User: A methionine sits among several leucines at a mostly helical site on outer dynein arm-docking complex subunit 4, from Sauria. How does a 78-residue minibinder meet that surface?

Target sequence, possibly a single domain: PGLGMAAVPVGTFPGFMTEGTLLYRRGEYGKALACFDNALKLRAEDKHCLVARSKCYLRLGDMENSLKDAEASLQNDKTFPKVNAHSFPFCLMGN

Starting binder: MKKKKKKKIIRKKIKKYKKLLMKEVKKAKKKGLLEKKSADKKISAIDAIDDFKSEEAMKKKLYKLMRRRKLLKVILNN

Backbone model:
């Protein structure tokens, strides 16, 4: 199939984050929002993505959803497990 | 007595955080992050908040204002 087409894997979390960020920088906030929606389907509680989507909502004039995402980003502050635990596999979600 | 003084303190904090939240909305407007019409509508809604309900309702409103101002600052600074 496509020869040299997929320089960045489409359909992955990093791919959606990268594409969304580029679209946001270009001022295409609706398209950026869709990318961050897809990223959150893959990692539902990702703090960085929630903040990015909140900015999209704010640019689009949707302050209520912007604040919901910002609030959700604060509720997923999990400093404990990342610092100490190691090892037992069910604690890890992929990056 | 004691209740009335507590309500007065809470009402004063509500007024403070109404002003702080409106300030953050104005910043968002100035930065172009929020359309003028949307920002002005939100500012008017915040300014219209009146806190003559029970002490518990006033506490909830205060927490809501404080939290929403904090959240908006996070968005604006990132």
């Amino acid at each position: 199939p496509g020869l040299g087409m997929a320089a960045v894997p489409v359909g992955t979390f990093p791919g959606f984050m990268t594409e969304g960020t580029l679209l946001y920088r270009r001022g295409e906030y609706g398209k950026a929002l869709a990318c961050f929606d897809n990223a959150l389907k893959l990692r539902a509680e990702d703090k960085h993505c929630l903040v990015a989507r909140s900015k999209c909502y704010l640019r689009l004039g949707d302050m209520e959803n912007s604040l919901k995402d910002a609030e959700a980003s604060l509720q997923n502050d999990k400093t404990f497990p990342k610092v100490n635990a190691h090892s037992f596999p069910f604690c890890l979600m992929g990056n | 007595m004691k209740k009335k003084k507590k309500k007065k303190i809470i009402r004063k904090k509500i007024k403070k955080y109404k002003k702080l939240l409106m300030k953050e909305v104005k910043k968002a407007k100035k930065k172009g992050l929020l359309e003028k019409k949307s920002a002005d509508k939100k500012i008017s809604a915040i300014d219209a908040i009146d806190d003559f309900k029970s002490e518990e309702a006033m506490k909830k409103k205060l927490y809501k204002l404080m939290r929403r101002r904090k959240l908006l600052k996070v968005i604006l600074n990132n």

Model: The structures and binding outcomes here all come from computation, and none is measured. The binder's loop residues L33 and L34 rest against target L58, R59 and M63, and K42 in its second helix touches target M63 and pairs with target E64. On its third helix, R67 and R68 form salt bridges to target E71 and E64, while L71 and I75 pack around target A70.

Each step makes swaps in the reference, meaning the best binder so far.

User: Are G32W and L33D together expected to enhance or reduce affinity?

Model: They are expected to reduce it greatly, and no reliable bound pose emerges. In the loop, G32 grazes target R59, while L33 packs against target L58 and R59 and shares a backbone hydrogen bond with the latter. Tryptophan may restrict the loop, and aspartate puts a charge where a hydrocarbon fits, so either could be responsible.

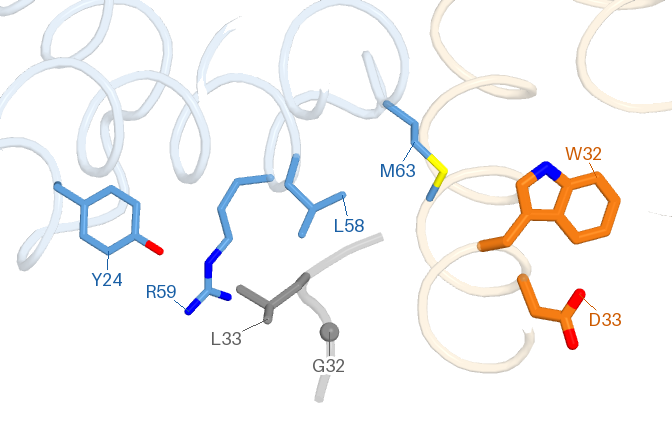
G32W and L33D overlaid on the reference pose near target L58 and R59, with old side chains gray, new ones orange and target residues blue. The close-ups each come from a single predicted structure, whose polar contacts are dashed; the description keeps to bonds found in a majority of the models.

User: If S38Q, L72Y and I75A go in, is the complex more or less stable?

Model: About equally stable, by prediction, in a shifted pose. Q38 in the second helix gains a hydrogen bond to the backbone of target L58, and Y72 in the third packs on that leucine, which L72 only brushes. A75 gives up the isoleucine's packing against target S54, S66 and A70. Gains and losses may cancel, and the reference stays.

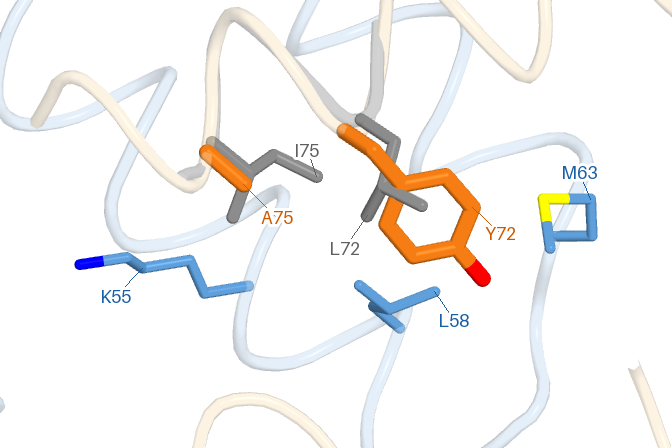
I75A and L72Y beside target K55, L58 and M63.

User: Where does the G32A, L76V variant land relative to the reference?

Model: Far below it in the predictions, with no dependable pose. L76 in the third helix has no lasting target contact, and G32 very little, so contacts don't explain this. The loop may need glycine's backbone freedom, or valine may suit the helix less than leucine.

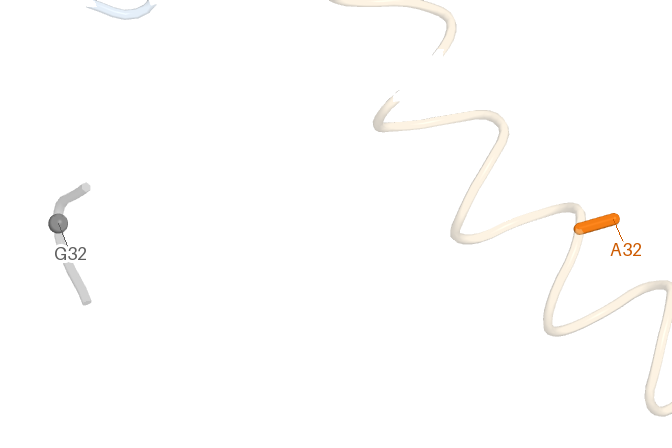
G32A overlaid on the reference pose, with no target residue close enough to show.

User: Should S38N, Y63M and V74H raise or lower affinity?

Model: They are expected to raise it greatly. V74 in the third helix makes no stable contact, whereas H74 packs against target V51, A70 and L74 and hydrogen-bonds to target S73. A ring with polar nitrogens suits this patch of hydrocarbon beside a hydroxyl. N38 still only grazes target G61, and binder position 63 stays off the interface. Histidine is the likeliest cause, though it is not tested alone. All three swaps enter the reference.

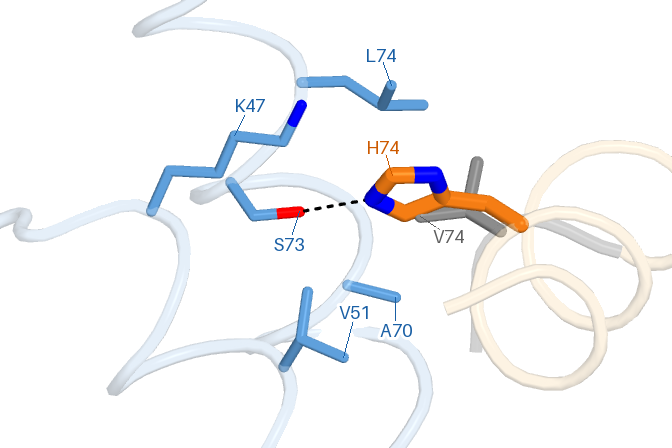
V74H among target V51, A70, S73 and L74.

User: Would K31H, H74Q and I75R make the complex more or less stable?

Model: Much less stable, as modelled, with no credible pose. K31 in the first helix only skims target R59. Glutamine can hydrogen-bond but lacks the ring of H74, and arginine brings a long, charged chain to where I75 packs against target S54, K55, S66 and A70. Those two swaps seem the likelier trouble.

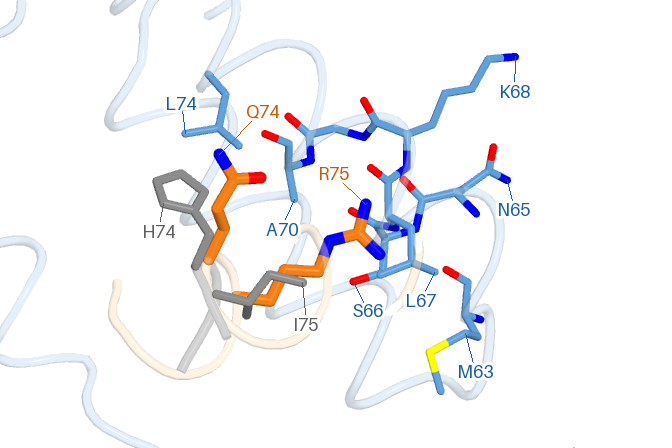
I75R and H74Q overlaid on the reference pose near target S66, L67, A70 and L74.

User: Where do R67S and I75K place the binder?

Model: Far below the reference in predicted binding, without a trustworthy pose. Serine cannot replace the salt bridge from R67 to target E71, and lysine puts a positive charge in the packing site of I75, near target K55. Since alanine is tolerated there in one combination, charge may matter more than the loss of isoleucine itself.

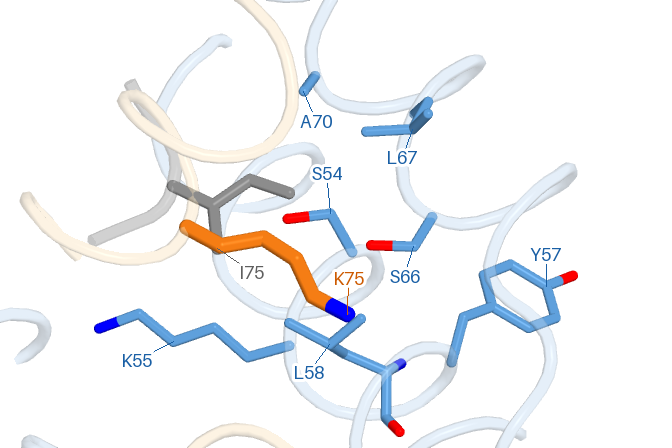
I75K overlaid on the reference pose among target S54, K55, L58 and A70.

User: Is the set R68E, L71N and H74I expected to strengthen or weaken binding?

Model: To weaken it sharply, and the prediction settles on no pose. All three lie on the third helix. Glutamate would face target E64 with like charge where R68 makes a salt bridge. Asparagine is a polar substitute for L71, which packs against target L67, A70 and E71, and isoleucine cannot hydrogen-bond to target S73. Their separate costs are unknown.

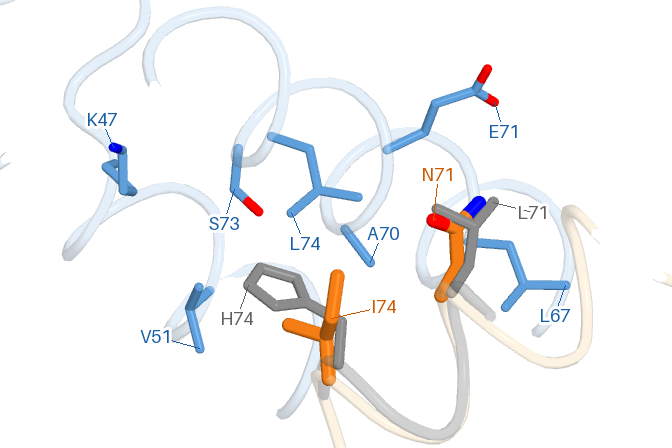
L71N and H74I near target V51, L67, A70, E71, S73 and L74.

User: With K31V, L34R and K42E, does the complex gain or lose stability?

Model: It is predicted to lose a great deal, leaving no reliable pose. K31 has little contact to give up, but L34 lies against target L58 and M63, and K42 also packs on that methionine. Arginine plausibly suits this greasy patch poorly, and glutamate at 42 may be repelled by target E64.

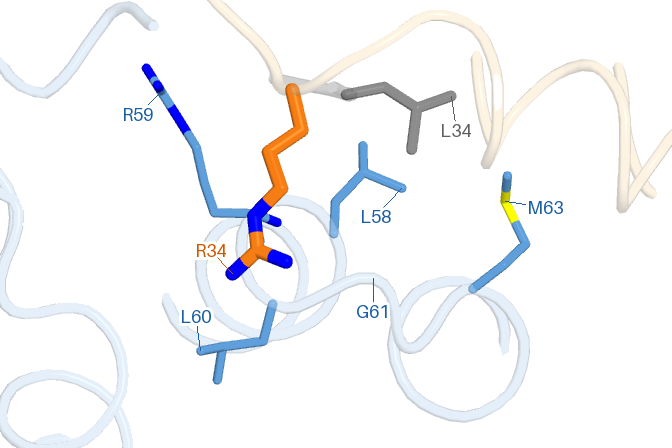
L34R overlaid on the reference pose near target L58, R59 and M63.

User: How does R68Y with H74L rank against the reference?

Model: Far below it in the modelling, with no convincing pose. Tyrosine might mimic the packing of R68 on target L67, but cannot form its salt bridge to target E64. Leucine likewise offers hydrocarbon without the hydrogen bond from H74 to target S73. Packing alone may not be enough at one or both positions.

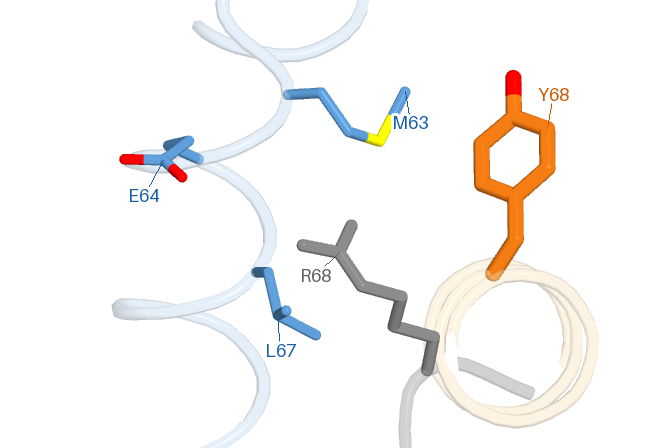
R68Y beside target M63, E64 and L67.

User: Are N38M and H74S expected to help or hurt affinity?

Model: They are expected to hurt it badly, in a shifted pose. M38 packs on target G61, which N38 only grazes, and binder L72 picks up target L58. But S74 holds no lasting contact, losing both the histidine's packing and its hydrogen bond. Serine is probably too short to reach.

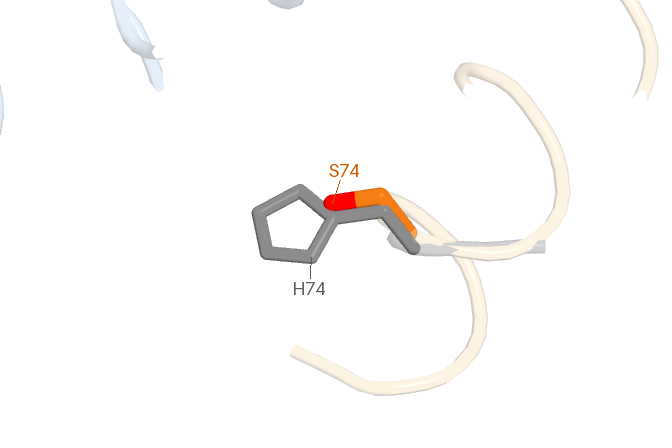
H74S in the variant's pose, with no target residue close enough to show.

User: If L33N, L34Y and K70V go in, is the complex more or less stable?

Model: Far less stable by prediction, and no pose is dependable. In the reference, L33 packs against target K55 and R59, and L34 against target L58 and M63. A short amide and a rigid aromatic ring may fit these surfaces poorly. K70 in the third helix only brushes target L74, though valine could disturb the helix itself.

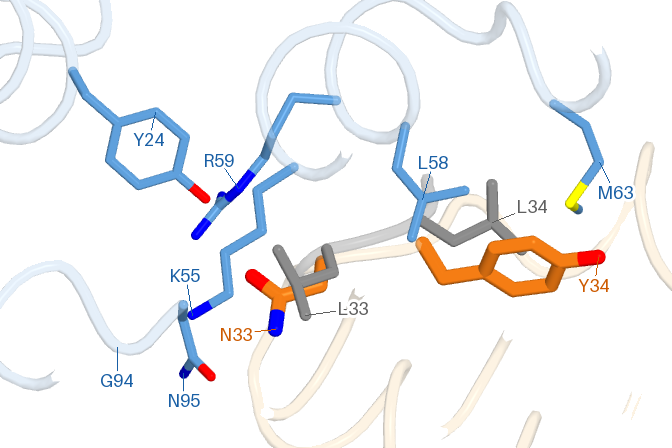
L33N and L34Y overlaid on the reference pose near target K55, L58, R59 and M63.

User: Where does the variant with K31L, K42T and L71M land?

Model: Far below the reference in predicted binding, with the pose displaced. L31 skims target R59 as the lysine does, and T42 loses the packing on target M63. M71 keeps the leucine's partners and adds target L74. The lost reach at 42 is a plausible cause, and the wider contact at 71 does not rescue the combination.

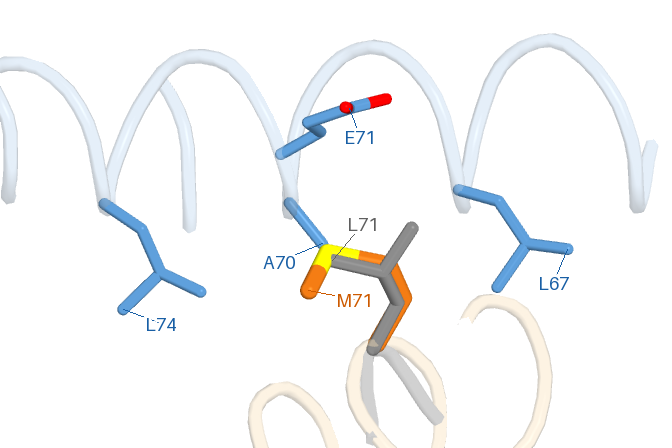
L71M against target L67, A70, E71 and L74.

User: Would G32S, L34W and R68K be affinity-enhancing or affinity-reducing?

Model: Strongly reducing is the expectation, with no credible pose. In the reference, the backbone of G32 hydrogen-bonds to target R59, and serine might alter that geometry. Tryptophan adds bulk against target L58 and M63, while lysine keeps the charge facing target E64 but lacks arginine's broad, flat tip. No single swap can be blamed.

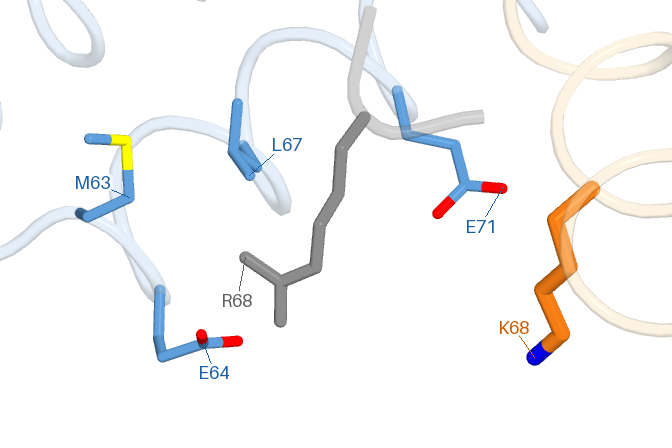
R68K overlaid on the reference pose near target M63, E64, L67 and E71.

User: Do L34Q and H74F leave the complex more or less stable?

Model: Much less stable in the prediction, which finds no trustworthy pose. Glutamine puts a polar amide against target L58 and M63. Phenylalanine keeps a ring at 74 but cannot hydrogen-bond to target S73. Each could be a mismatch in polarity, in opposite directions.

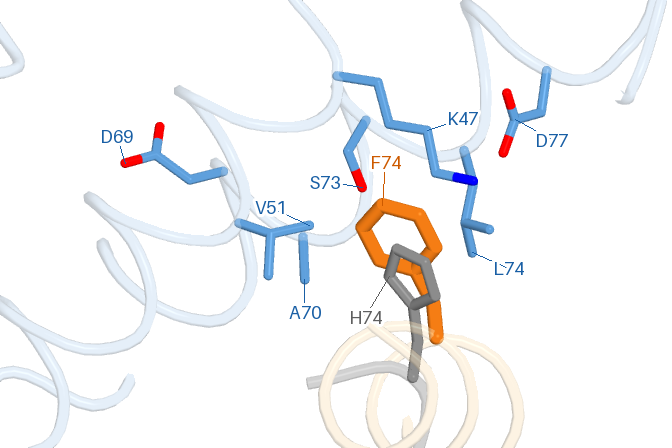
H74F overlaid on the reference pose near target V51, A70, S73 and L74.

User: Where does K6R with L34M stand relative to the reference?

Model: Above it, by prediction. Position 6 in the first helix stays away from the target with either residue. M34 keeps the packing on target L58 but drops target M63, and neighbouring L33 gains contact with target L58. A flexible, nonpolar methionine may let the loop settle better, although an indirect effect of K6R cannot be excluded. Both swaps join the reference.

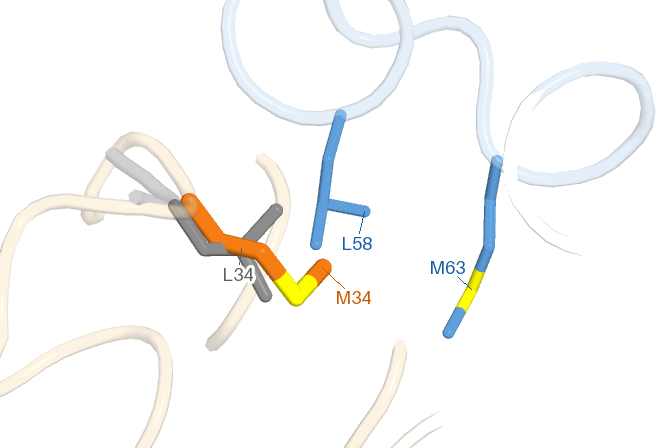
L34M beside target L58 and M63.

User: Are N38K and K70R expected to enhance or reduce affinity?

Model: Expected to reduce it. K38 brushes target L60 as well as G61, and R70 brushes target E71 as well as L74, without forming a salt bridge. Such faint contacts don't explain the decline.

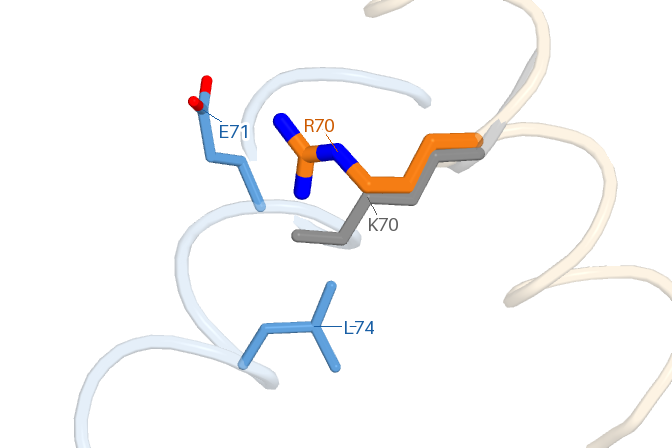
K70R near target E71 and L74.

User: If the binder takes K31N, M34W and H74Y, is the complex more or less stable?

Model: Less stable, as computed. N31 loses the backbone hydrogen bond that K31 makes to target N95 in this reference. W34 packs on target M63 as well as L58. Y74 keeps the hydrogen bond to target S73 and the packing on target A70 and L74, and also reaches target V51. A polar ring seems able to fill the histidine's role, but the combination still falls short.

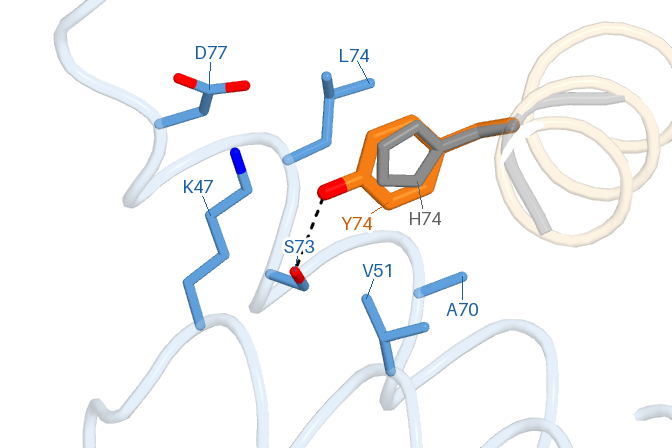
H74Y among target V51, A70, S73 and L74.

User: Where does the L33Q, N77S variant land?

Model: Far below the reference in the predictions, with no reliable pose. L33 packs against target K55 and L58, whereas N77 in the third helix has no lasting contact. That points to the loss of nonpolar packing at 33, in line with the aspartate and asparagine variants, though none isolates it.

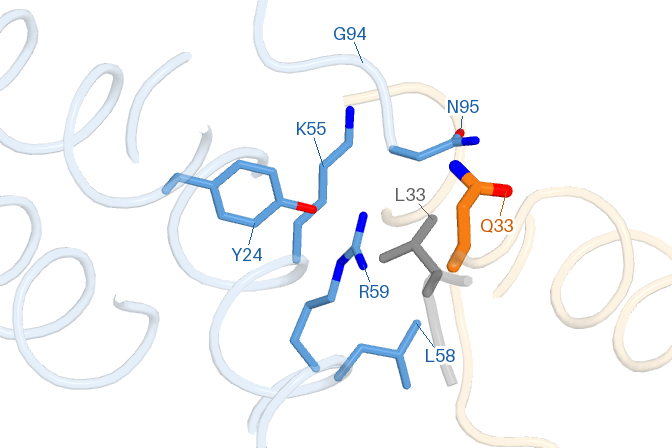
L33Q overlaid on the reference pose near target K55, L58 and R59.

User: Is M34W with K42Y expected to strengthen or weaken binding?

Model: Expected to weaken it. W34 adds target M63 to its packing on target L58, Y42 touches that methionine as K42 does, and binder R68 now reaches it too. More contact brings no predicted benefit, perhaps because the rings crowd the patch or because the lysine's charge is useful near target E64.

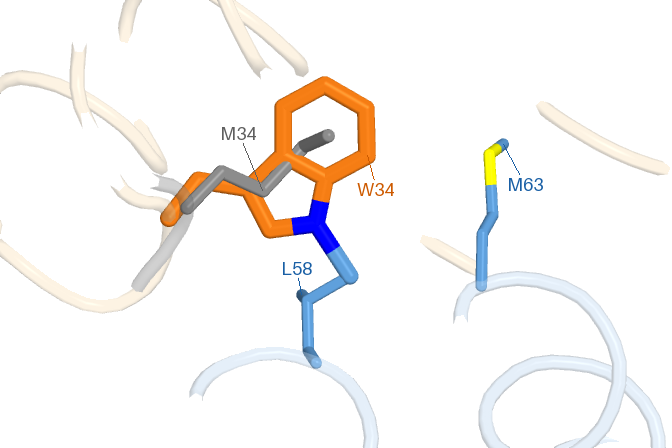
M34W against target L58 and M63.

User: Which design comes out best overall?

Model: The reference carrying K6R, L34M, S38N, Y63M and V74H. Its predicted binding is far better than the starting binder's, and its interface is modelled with confidence.

Final binder: MKKKKRKKIIRKKIKKYKKLLMKEVKKAKKKGLMEKKNADKKISAIDAIDDFKSEEAMKKKLMKLMRRRKLLKHILNN

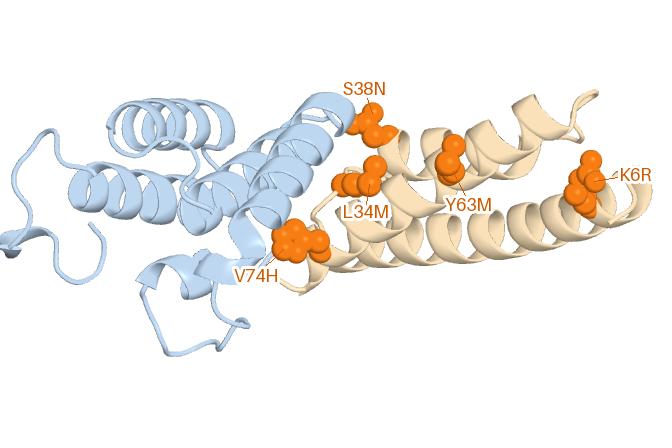
The whole final complex, with the target pale blue, the binder pale orange and the side chains changed from the start as orange spheres.

User: What does this target want from a binder?

Model: The predictions favor two gripping regions, although swaps made in groups leave individual contributions uncertain. In the loop, they favor glycine at 32, with its backbone bonded to target R59, leucine at 33 against target K55 and L58, and methionine at 34 on target L58. Nearby, K31 makes a backbone hydrogen bond to target N95, and K42 covers target M63.

On the third helix, they favor arginines at 67 and 68 for target E71 and E64, leucine at 71 against target L67 and A70, and isoleucine at 75 against target S54 and A70. Position 74 does best with histidine, a ring that packs on target A70 and L74 while hydrogen-bonding to target S73. Just beyond the helix, N78 adds a backbone hydrogen bond to target K55 and packs on target F80.

The predictions argue against replacing G32, putting polar residues at 33, 34 or 71, or placing bulky aromatics at 34. They also disfavor acidic residues facing target E64, positive charge at 75, and a small or purely nonpolar side chain at 74.